The target is an SRPBCC family protein.

Target sequence: MSDPQVLVERRVAATPERVWQVLTDPEGAAGALRGVSGIEVLTPGPFGVGTRWRETRTSAWRSGGFGRSGGAGRGGKGGRGTTEEVYVTAYDPPHRFVAEADAPGVHYVAQFTVVPDLDDTAVLRVALTATATGGTSRLLARLFGHLGAGTAAAVQQDVADLAAAAERGAGRPG

Starting minibinder: MSEEEREKRLRELERDYRIITAMFKRSLAFFPFMSPSERKEVLRVYGDAFAELFELFIEFLKSQ

Predicted starting complex, target first:
Amino acid sequence: MSDPQVLVERRVAATPERVWQVLTDPEGAAGALRGVSGIEVLTPGPFGVGTRWRETRTSAWRSGGFGRSGGAGRGGKGGRGTTEEVYVTAYDPPHRFVAEADAPGVHYVAQFTVVPDLDDTAVLRVALTATATGGTSRLLARLFGHLGAGTAAAVQQDVADLAAAAERGAGRPG
Amino acid sequence: MSEEEREKRLRELERDYRIITAMFKRSLAFFPFMSPSERKEVLRVYGDAFAELFELFIEFLKSQ
Repeated sequence: MSDPQVLVERRVAATPERVWQVLTDPEGAAGALRGVSGIEVLTPGPFGVGTRWRETRTSAWRSGGFGRSGGAGRGGKGGRGTTEEVYVTAYDPPHRFVAEADAPGVHYVAQFTVVPDLDDTAVLRVALTATATGGTSRLLARLFGHLGAGTAAAVQQDVADLAAAAERGAGRPG
Repeated sequence: MSEEEREKRLRELERDYRIITAMFKRSLAFFPFMSPSERKEVLRVYGDAFAELFELFIEFLKSQ
């Protein structure tokens, strides 16, 4: 894999199997991710190559009277979020998968990896690459250089949210 | 400039407008993750880009 623009690793106090379950359940992830207002799975069948979902992220600068996060199953509330289709292009269970998205002027590739760690815990690794697809426009190229601002922190938040979701389901004896 | 060349030019400007707008909208979604200086720089860069785009539209209309 080429050098990622963002690499986030986090220890998760849950089994690798539990972390994998959380990662490969896009509908469940919608309730876990603070930055996501909706996820709609577009393909039937189990998670794997070709799985596709529509993901809507809420614009943080306009958080006032919006509907509640995590409660929306209808996609972008008020039409003020950003929506992208995400699709899986590689699937090597229970260790990793690759998801991609085509946005105007940009192509994203995200690799999700689960590495077993000591004491039945895991490390969740996310590597993100963004590539300009706006052709030869100098204006678009200049803007692309600023597109990544805030992305690392946003990925860090997403990873923390997924880790918390995995850790909640890692309940003790019962 | 031929009618076909004019129409192609207009389509290119409209495409650039759509892409720049989408890129700006995405940047706004990431503002909470930016420092104040990063936010200011992003806003300045997009402001300049939109101004340049409008200048190109004005030049197109004058060549009419």

Every structure and outcome here comes from a prediction, and no affinity was measured.

## Trial 1: K25W

We begin in the binder's first helix, where K25W made the modelled interaction weaker. The lysine had rested against the target's T82. With tryptophan there, the binder could not be placed reliably, so we can only guess that the large ring fitted poorly. The starting design remained the parent sequence.

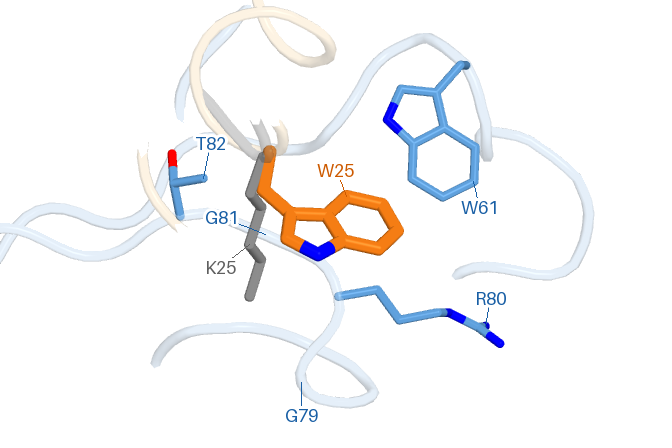
K25W overlaid on the parent's pose near target W61, R80 and T82, with the old side chain gray, the new one orange and target residues blue. Throughout, dashed lines are the polar contacts of just the one model drawn; the description keeps to bonds found in a majority of the models.

## Trial 2: K25Y/L28Y

K25Y/L28Y left the design less likely to bind, by the model. Binder L28, about a turn beyond K25, had only grazed target S59 and W61, and again the variant's placement was uncertain. Perhaps position 25 disfavors aromatic rings, though either tyrosine could have been responsible. Neither was kept.

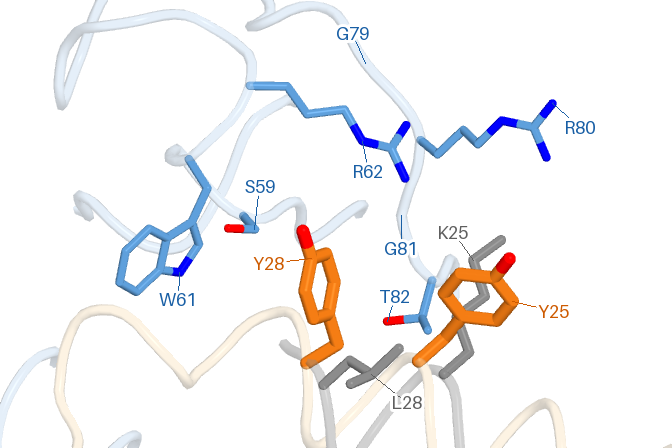
K25Y/L28Y with target S59, W61, R62 and T82.

## Trial 3: I20A

With I20A, also in the first helix, the modelled interaction got stronger. Isoleucine had pressed against target L139, L140 and L143, whereas alanine hardly reached them. Why would less contact help? The branched side chain may have crowded these leucines, and alanine also favors a helix. This variant became the parent sequence.

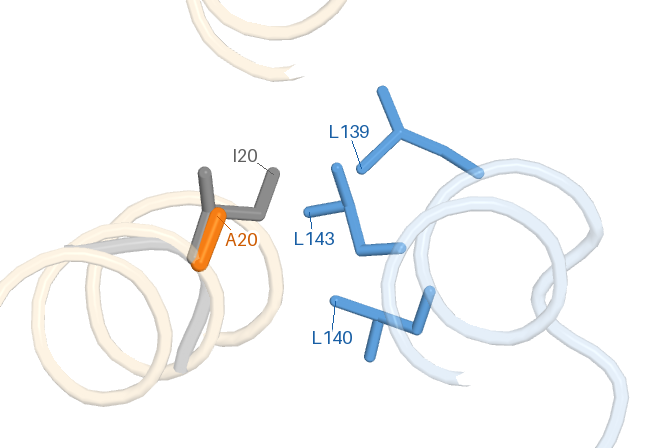
I20A beside target L139, L140 and L143.

## Trial 4: M34Q/A49I

M34Q/A49I weakened the modelled interaction and was dropped. In the binder's loop, M34 had lain against target A149, while glutamine only brushed target G65 and F66. In the second helix, isoleucine met target L139 and L143, as alanine had. The binder shifted, separating its R26 from target Y108 and its L28 from target W61. Either the polar loop residue or the added bulk might have moved it.

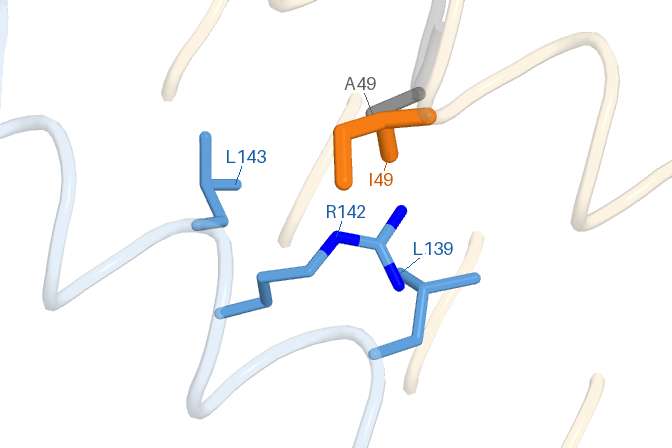
A49I with target L139, R142 and L143.

## Trial 5: V42I/V45I

The second-helix pair V42I/V45I left the modelled interaction about the same. Binder I42 made fuller contact with target A149, and I45 stayed against target H146. Meanwhile, binder R26 lost its salt bridge to target E84, so gain and loss may have cancelled. Both valines stayed.

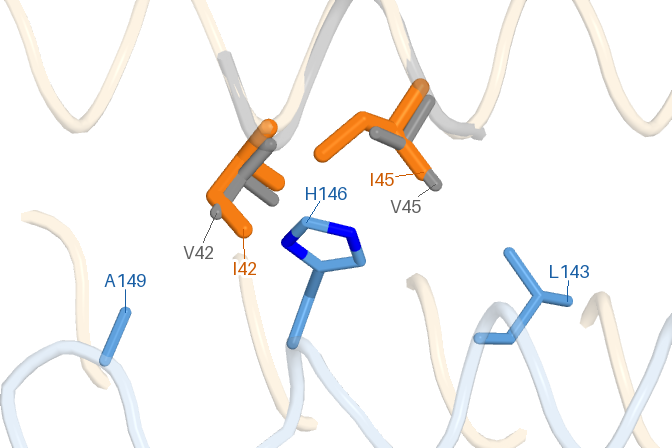
V42I/V45I near target L143, H146 and A149.

## Trial 6: D16Q/A29V

By the model, D16Q/A29V made the design more likely to bind. Glutamine preserved the aspartate's hydrogen bond to target S137 and its contact with L140, while fitting more closely against S137. Farther along the first helix, alanine had skimmed target T58, S59 and T82, and valine settled against R57 and T82. Binder R26 lost its hydrogen bond to target Y108. Both substitutions were carried forward, though this trial alone couldn't divide the credit.

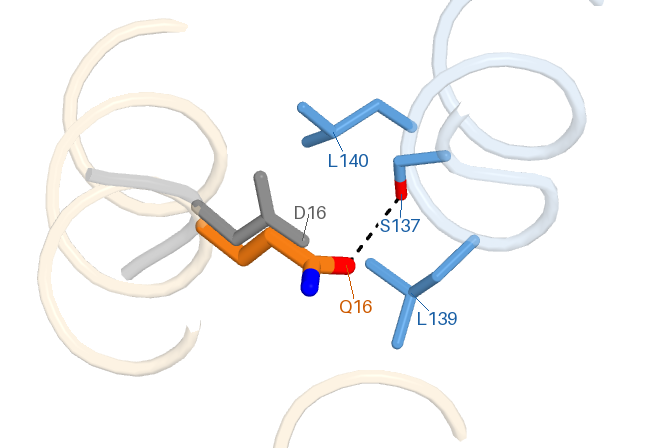
D16Q with target S137, L139 and L140.

## Trial 7: V29A

The reversal V29A made little difference to the modelled interaction. Valine's packing against target R57 and T82 gave way to glancing contacts, and binder R26 picked up target A103. Notice what this suggests: D16Q probably supplied most of the previous gain, perhaps because a neutral amide suits the neighborhood of target L140 better than a charge. The parent sequence kept V29.

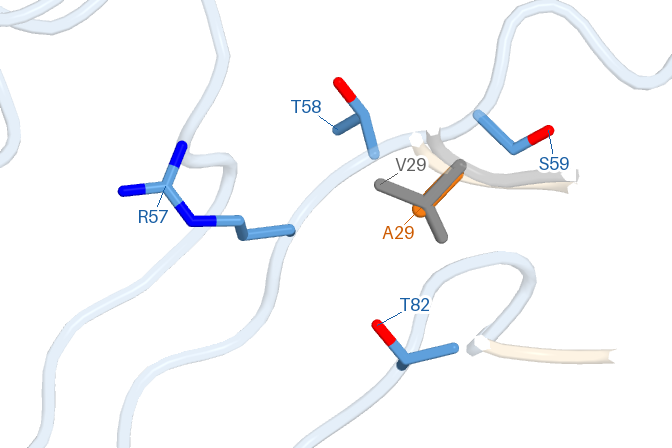
V29A near target R57, T58, S59 and T82.

## Trial 8: R26S

The modelled interaction got weaker with R26S. From the first helix, arginine had formed a salt bridge with target E84 and leaned on Y108. Serine scarcely reached target T82 and E84, and was presumably too short to replace it. New contacts from binder F30 to target G150 and binder P32 to target W61 did not compensate, so R26 stayed.

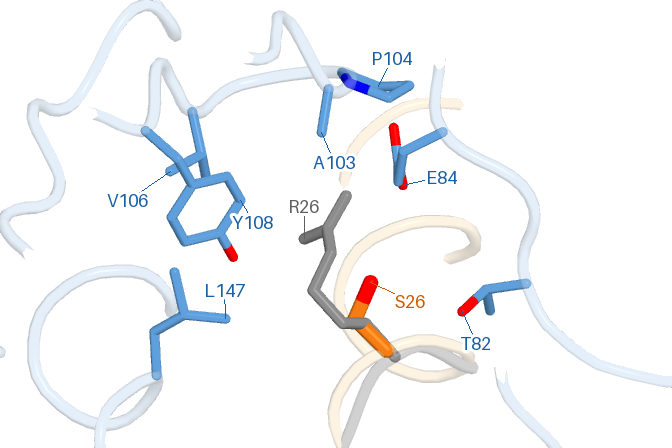
R26S with target T82, E84 and Y108.

## Trial 9: F33Y/R39Q/Y46F

F33Y/R39Q/Y46F strengthened the modelled interaction. At the end of the first helix, tyrosine retained the ring's contacts with target G150, A153, A154 and Q157 and added a hydrogen bond to Q157. In the second helix, position 39 had no lasting target partner before or after, and F46 lay against target L143 as tyrosine had. Binder R26 also regained its hydrogen bond to target Y108.

It is tempting to credit a hydroxyl added beside a polar partner, or one removed beside a leucine, but no substitution was tested alone. All three entered the parent sequence.

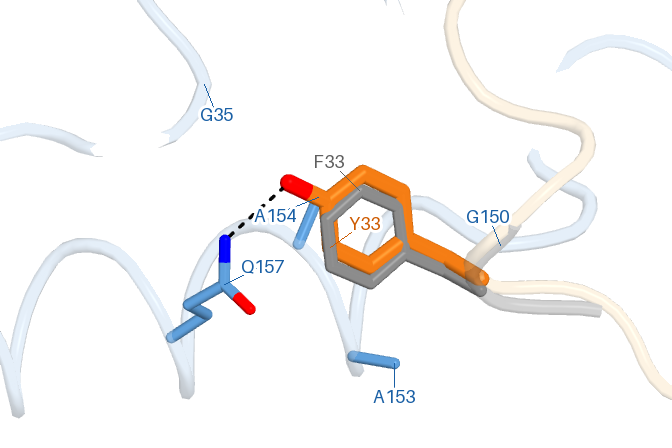
F33Y with target G150, A153, A154 and Q157.

## Trial 10: Q16L/V29A/L53N

After Q16L/V29A/L53N, the design was far less likely to bind, by the model. Leucine at 16 still touched target L140 but could not hydrogen-bond to S137. Alanine at 29 loosened contact with target R57, T58 and T82, and asparagine at 53, in the second helix, nearly let go of target L139. Since V29A alone had mattered little, the likelier causes were at 16, 53 or both. The parent sequence stood.

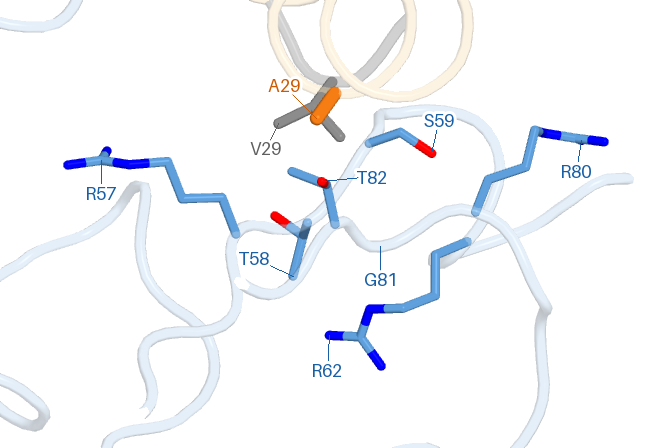
V29A among target R57, T58, S59, R80 and T82.

## Trial 11: M23W/V29D

M23W/V29D made the modelled interaction much weaker and was discarded. In mid-first helix, methionine had nestled among target G105, L143, F144 and L147. Tryptophan kept L147 but otherwise met target R62, G64, A103 and P104, hydrogen-bonding to the P104 backbone. Aspartate traded valine's contacts for a salt bridge with target R80. The binder shifted, and its R26 lost the hydrogen bond to target Y108, while its F30 left target A154. The new polar bonds apparently could not repay the disrupted fit.

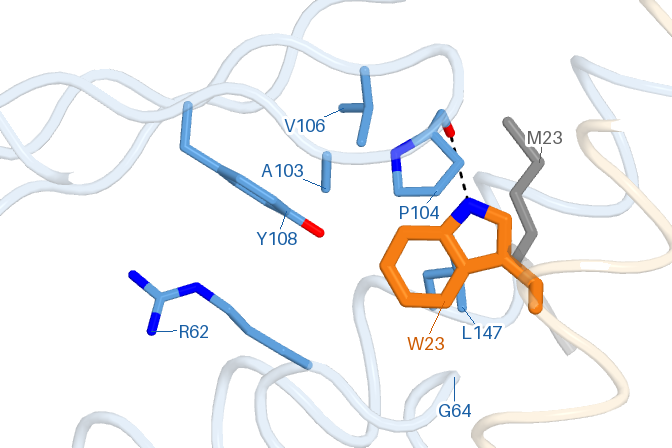
M23W with target R62, G64, A103, P104 and L147.

## Trial 12: F30L/F46Q

The model rated F30L/F46Q far less likely to bind. Binder position 30 moved from target A154 to L147 and G150. Glutamine at 46 still met target L143, but offered a polar amide to a greasy side chain. Binder Q16 also lost its hold on target S137. Removing either ring could have done the damage, and both phenylalanines were retained.

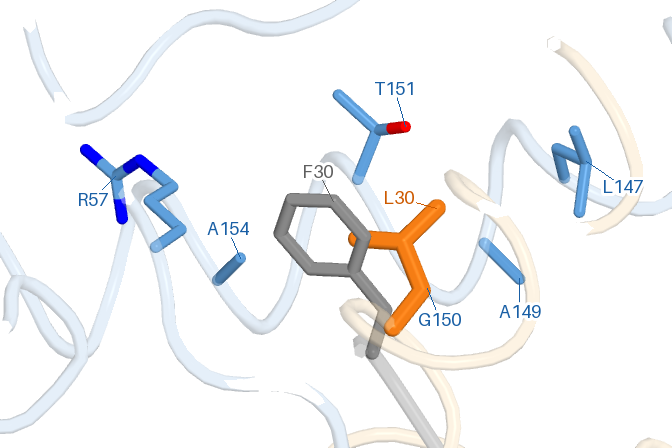
F30L near target L147, G150 and A154.

## Trial 13: F46I

On its own, F46I weakened the modelled interaction. Phenylalanine had sat against target L143, which isoleucine only brushed. So being hydrophobic was apparently not enough here, and the ring's reach or shape probably mattered. F46 stayed.

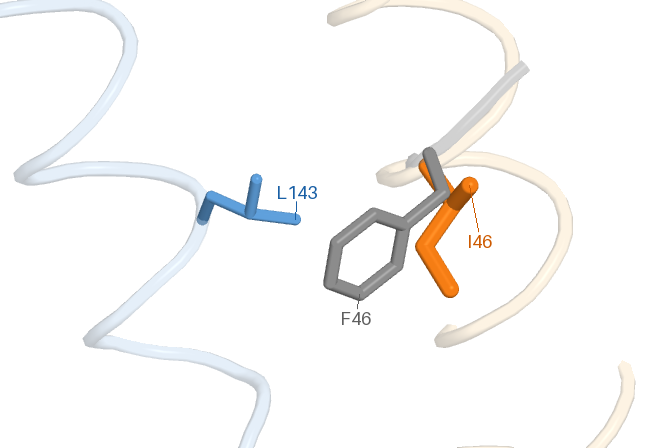
F46I beside target L143.

## Trial 14: R18E

With R18E, the design was about as likely to bind as before, by the model. Neither side chain at this first-helix position consistently engaged the target, which may be why reversing the charge was tolerated. The parent sequence kept arginine.

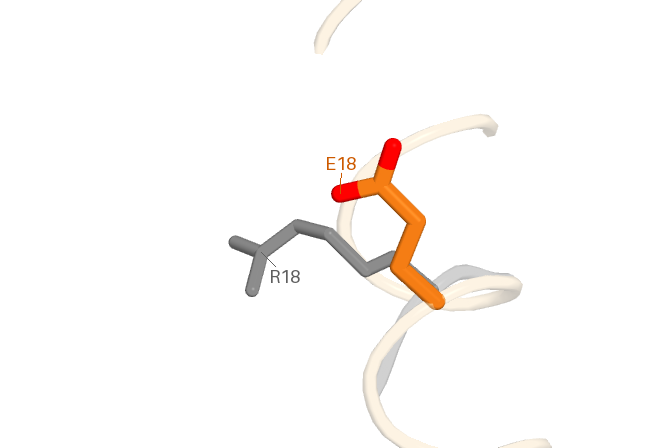
R18E, with no target residue near enough to be drawn.

## Trial 15: R26L/L53Y

The modelled interaction became much weaker with R26L/L53Y, and neither was adopted. Binder R26 had packed against and hydrogen-bonded to target Y108, and binder L53 had rested on target L139. Leucine cannot make that bond, and tyrosine may have been too large, but the variant had no dependable pose in which to check either idea.

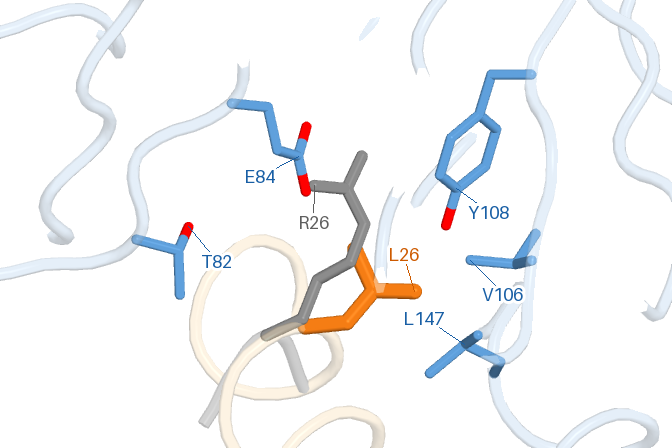
R26L overlaid on the parent's pose, with target T82, E84 and Y108.

## Trial 16: I19V/M23L/V29N

I19V/M23L/V29N, all in the first helix, greatly weakened the modelled interaction. Position 19 kept target L140 but exchanged P104 for G105. Leucine at 23 held target L143 and L147 but lost G105 and F144. Asparagine at 29 replaced valine's packing with a hydrogen bond to target T82. Poorer nonpolar packing is a plausible cause, though we can't single out one substitution. The parent sequence was unchanged.

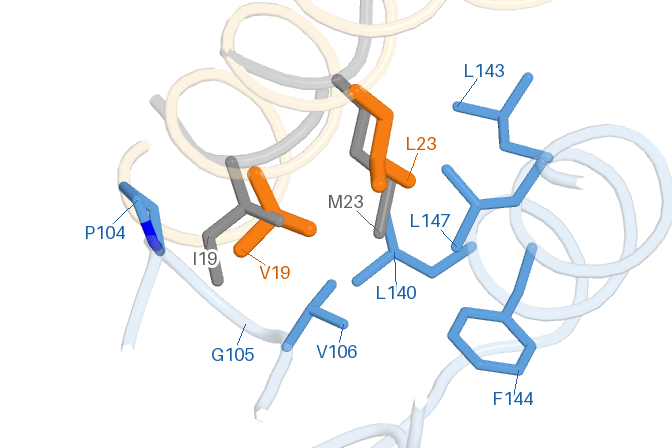
I19V/M23L with target P104, G105, L140, L143, F144 and L147.

## What the predictions favor

The best design came from trial 9 and carried D16Q/I20A/A29V/F33Y/R39Q/Y46F. By the model, it was far more likely to bind than the starting design, and its interface was confidently predicted.

Final sequence: MSEEEREKRLRELERQYRIATAMFKRSLVFFPYMSPSEQKEVLRVFGDAFAELFELFIEFLKSQ

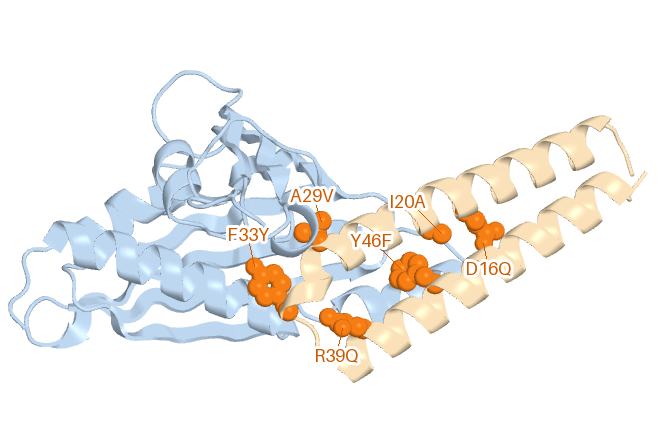
The whole final complex, with the target pale blue, the binder pale orange and side chains that differ from the start as orange spheres.

So what does this target want? The predictions favor nonpolar side chains fitted to its L139, L140, L143, F144 and L147. In the binder, those were I19, a flexible M23, an aromatic F46, A49 and L53, with a small alanine at 20. Binder F30 and M34 extended the packing to target A154 and A149. Several of these positions were only changed in combination, so their individual needs are less certain.

Around that patch, the predictions favor side chains that both pack and hydrogen-bond: binder Q16 at target S137, binder R26 at target Y108, and binder Y33 at target Q157. Binder position 29 accepted valine or alanine, 42 and 45 accepted isoleucine, and 18 took either charge.

They argue against shortening binder R26 or removing the ring at 46. More tentatively, they disfavor aromatics at 25, replacements for M23, and polar residues at 29, 34 or 53. In these models, new polar bonds accompanied a gain when the surrounding packing survived, and a loss when they came at its expense.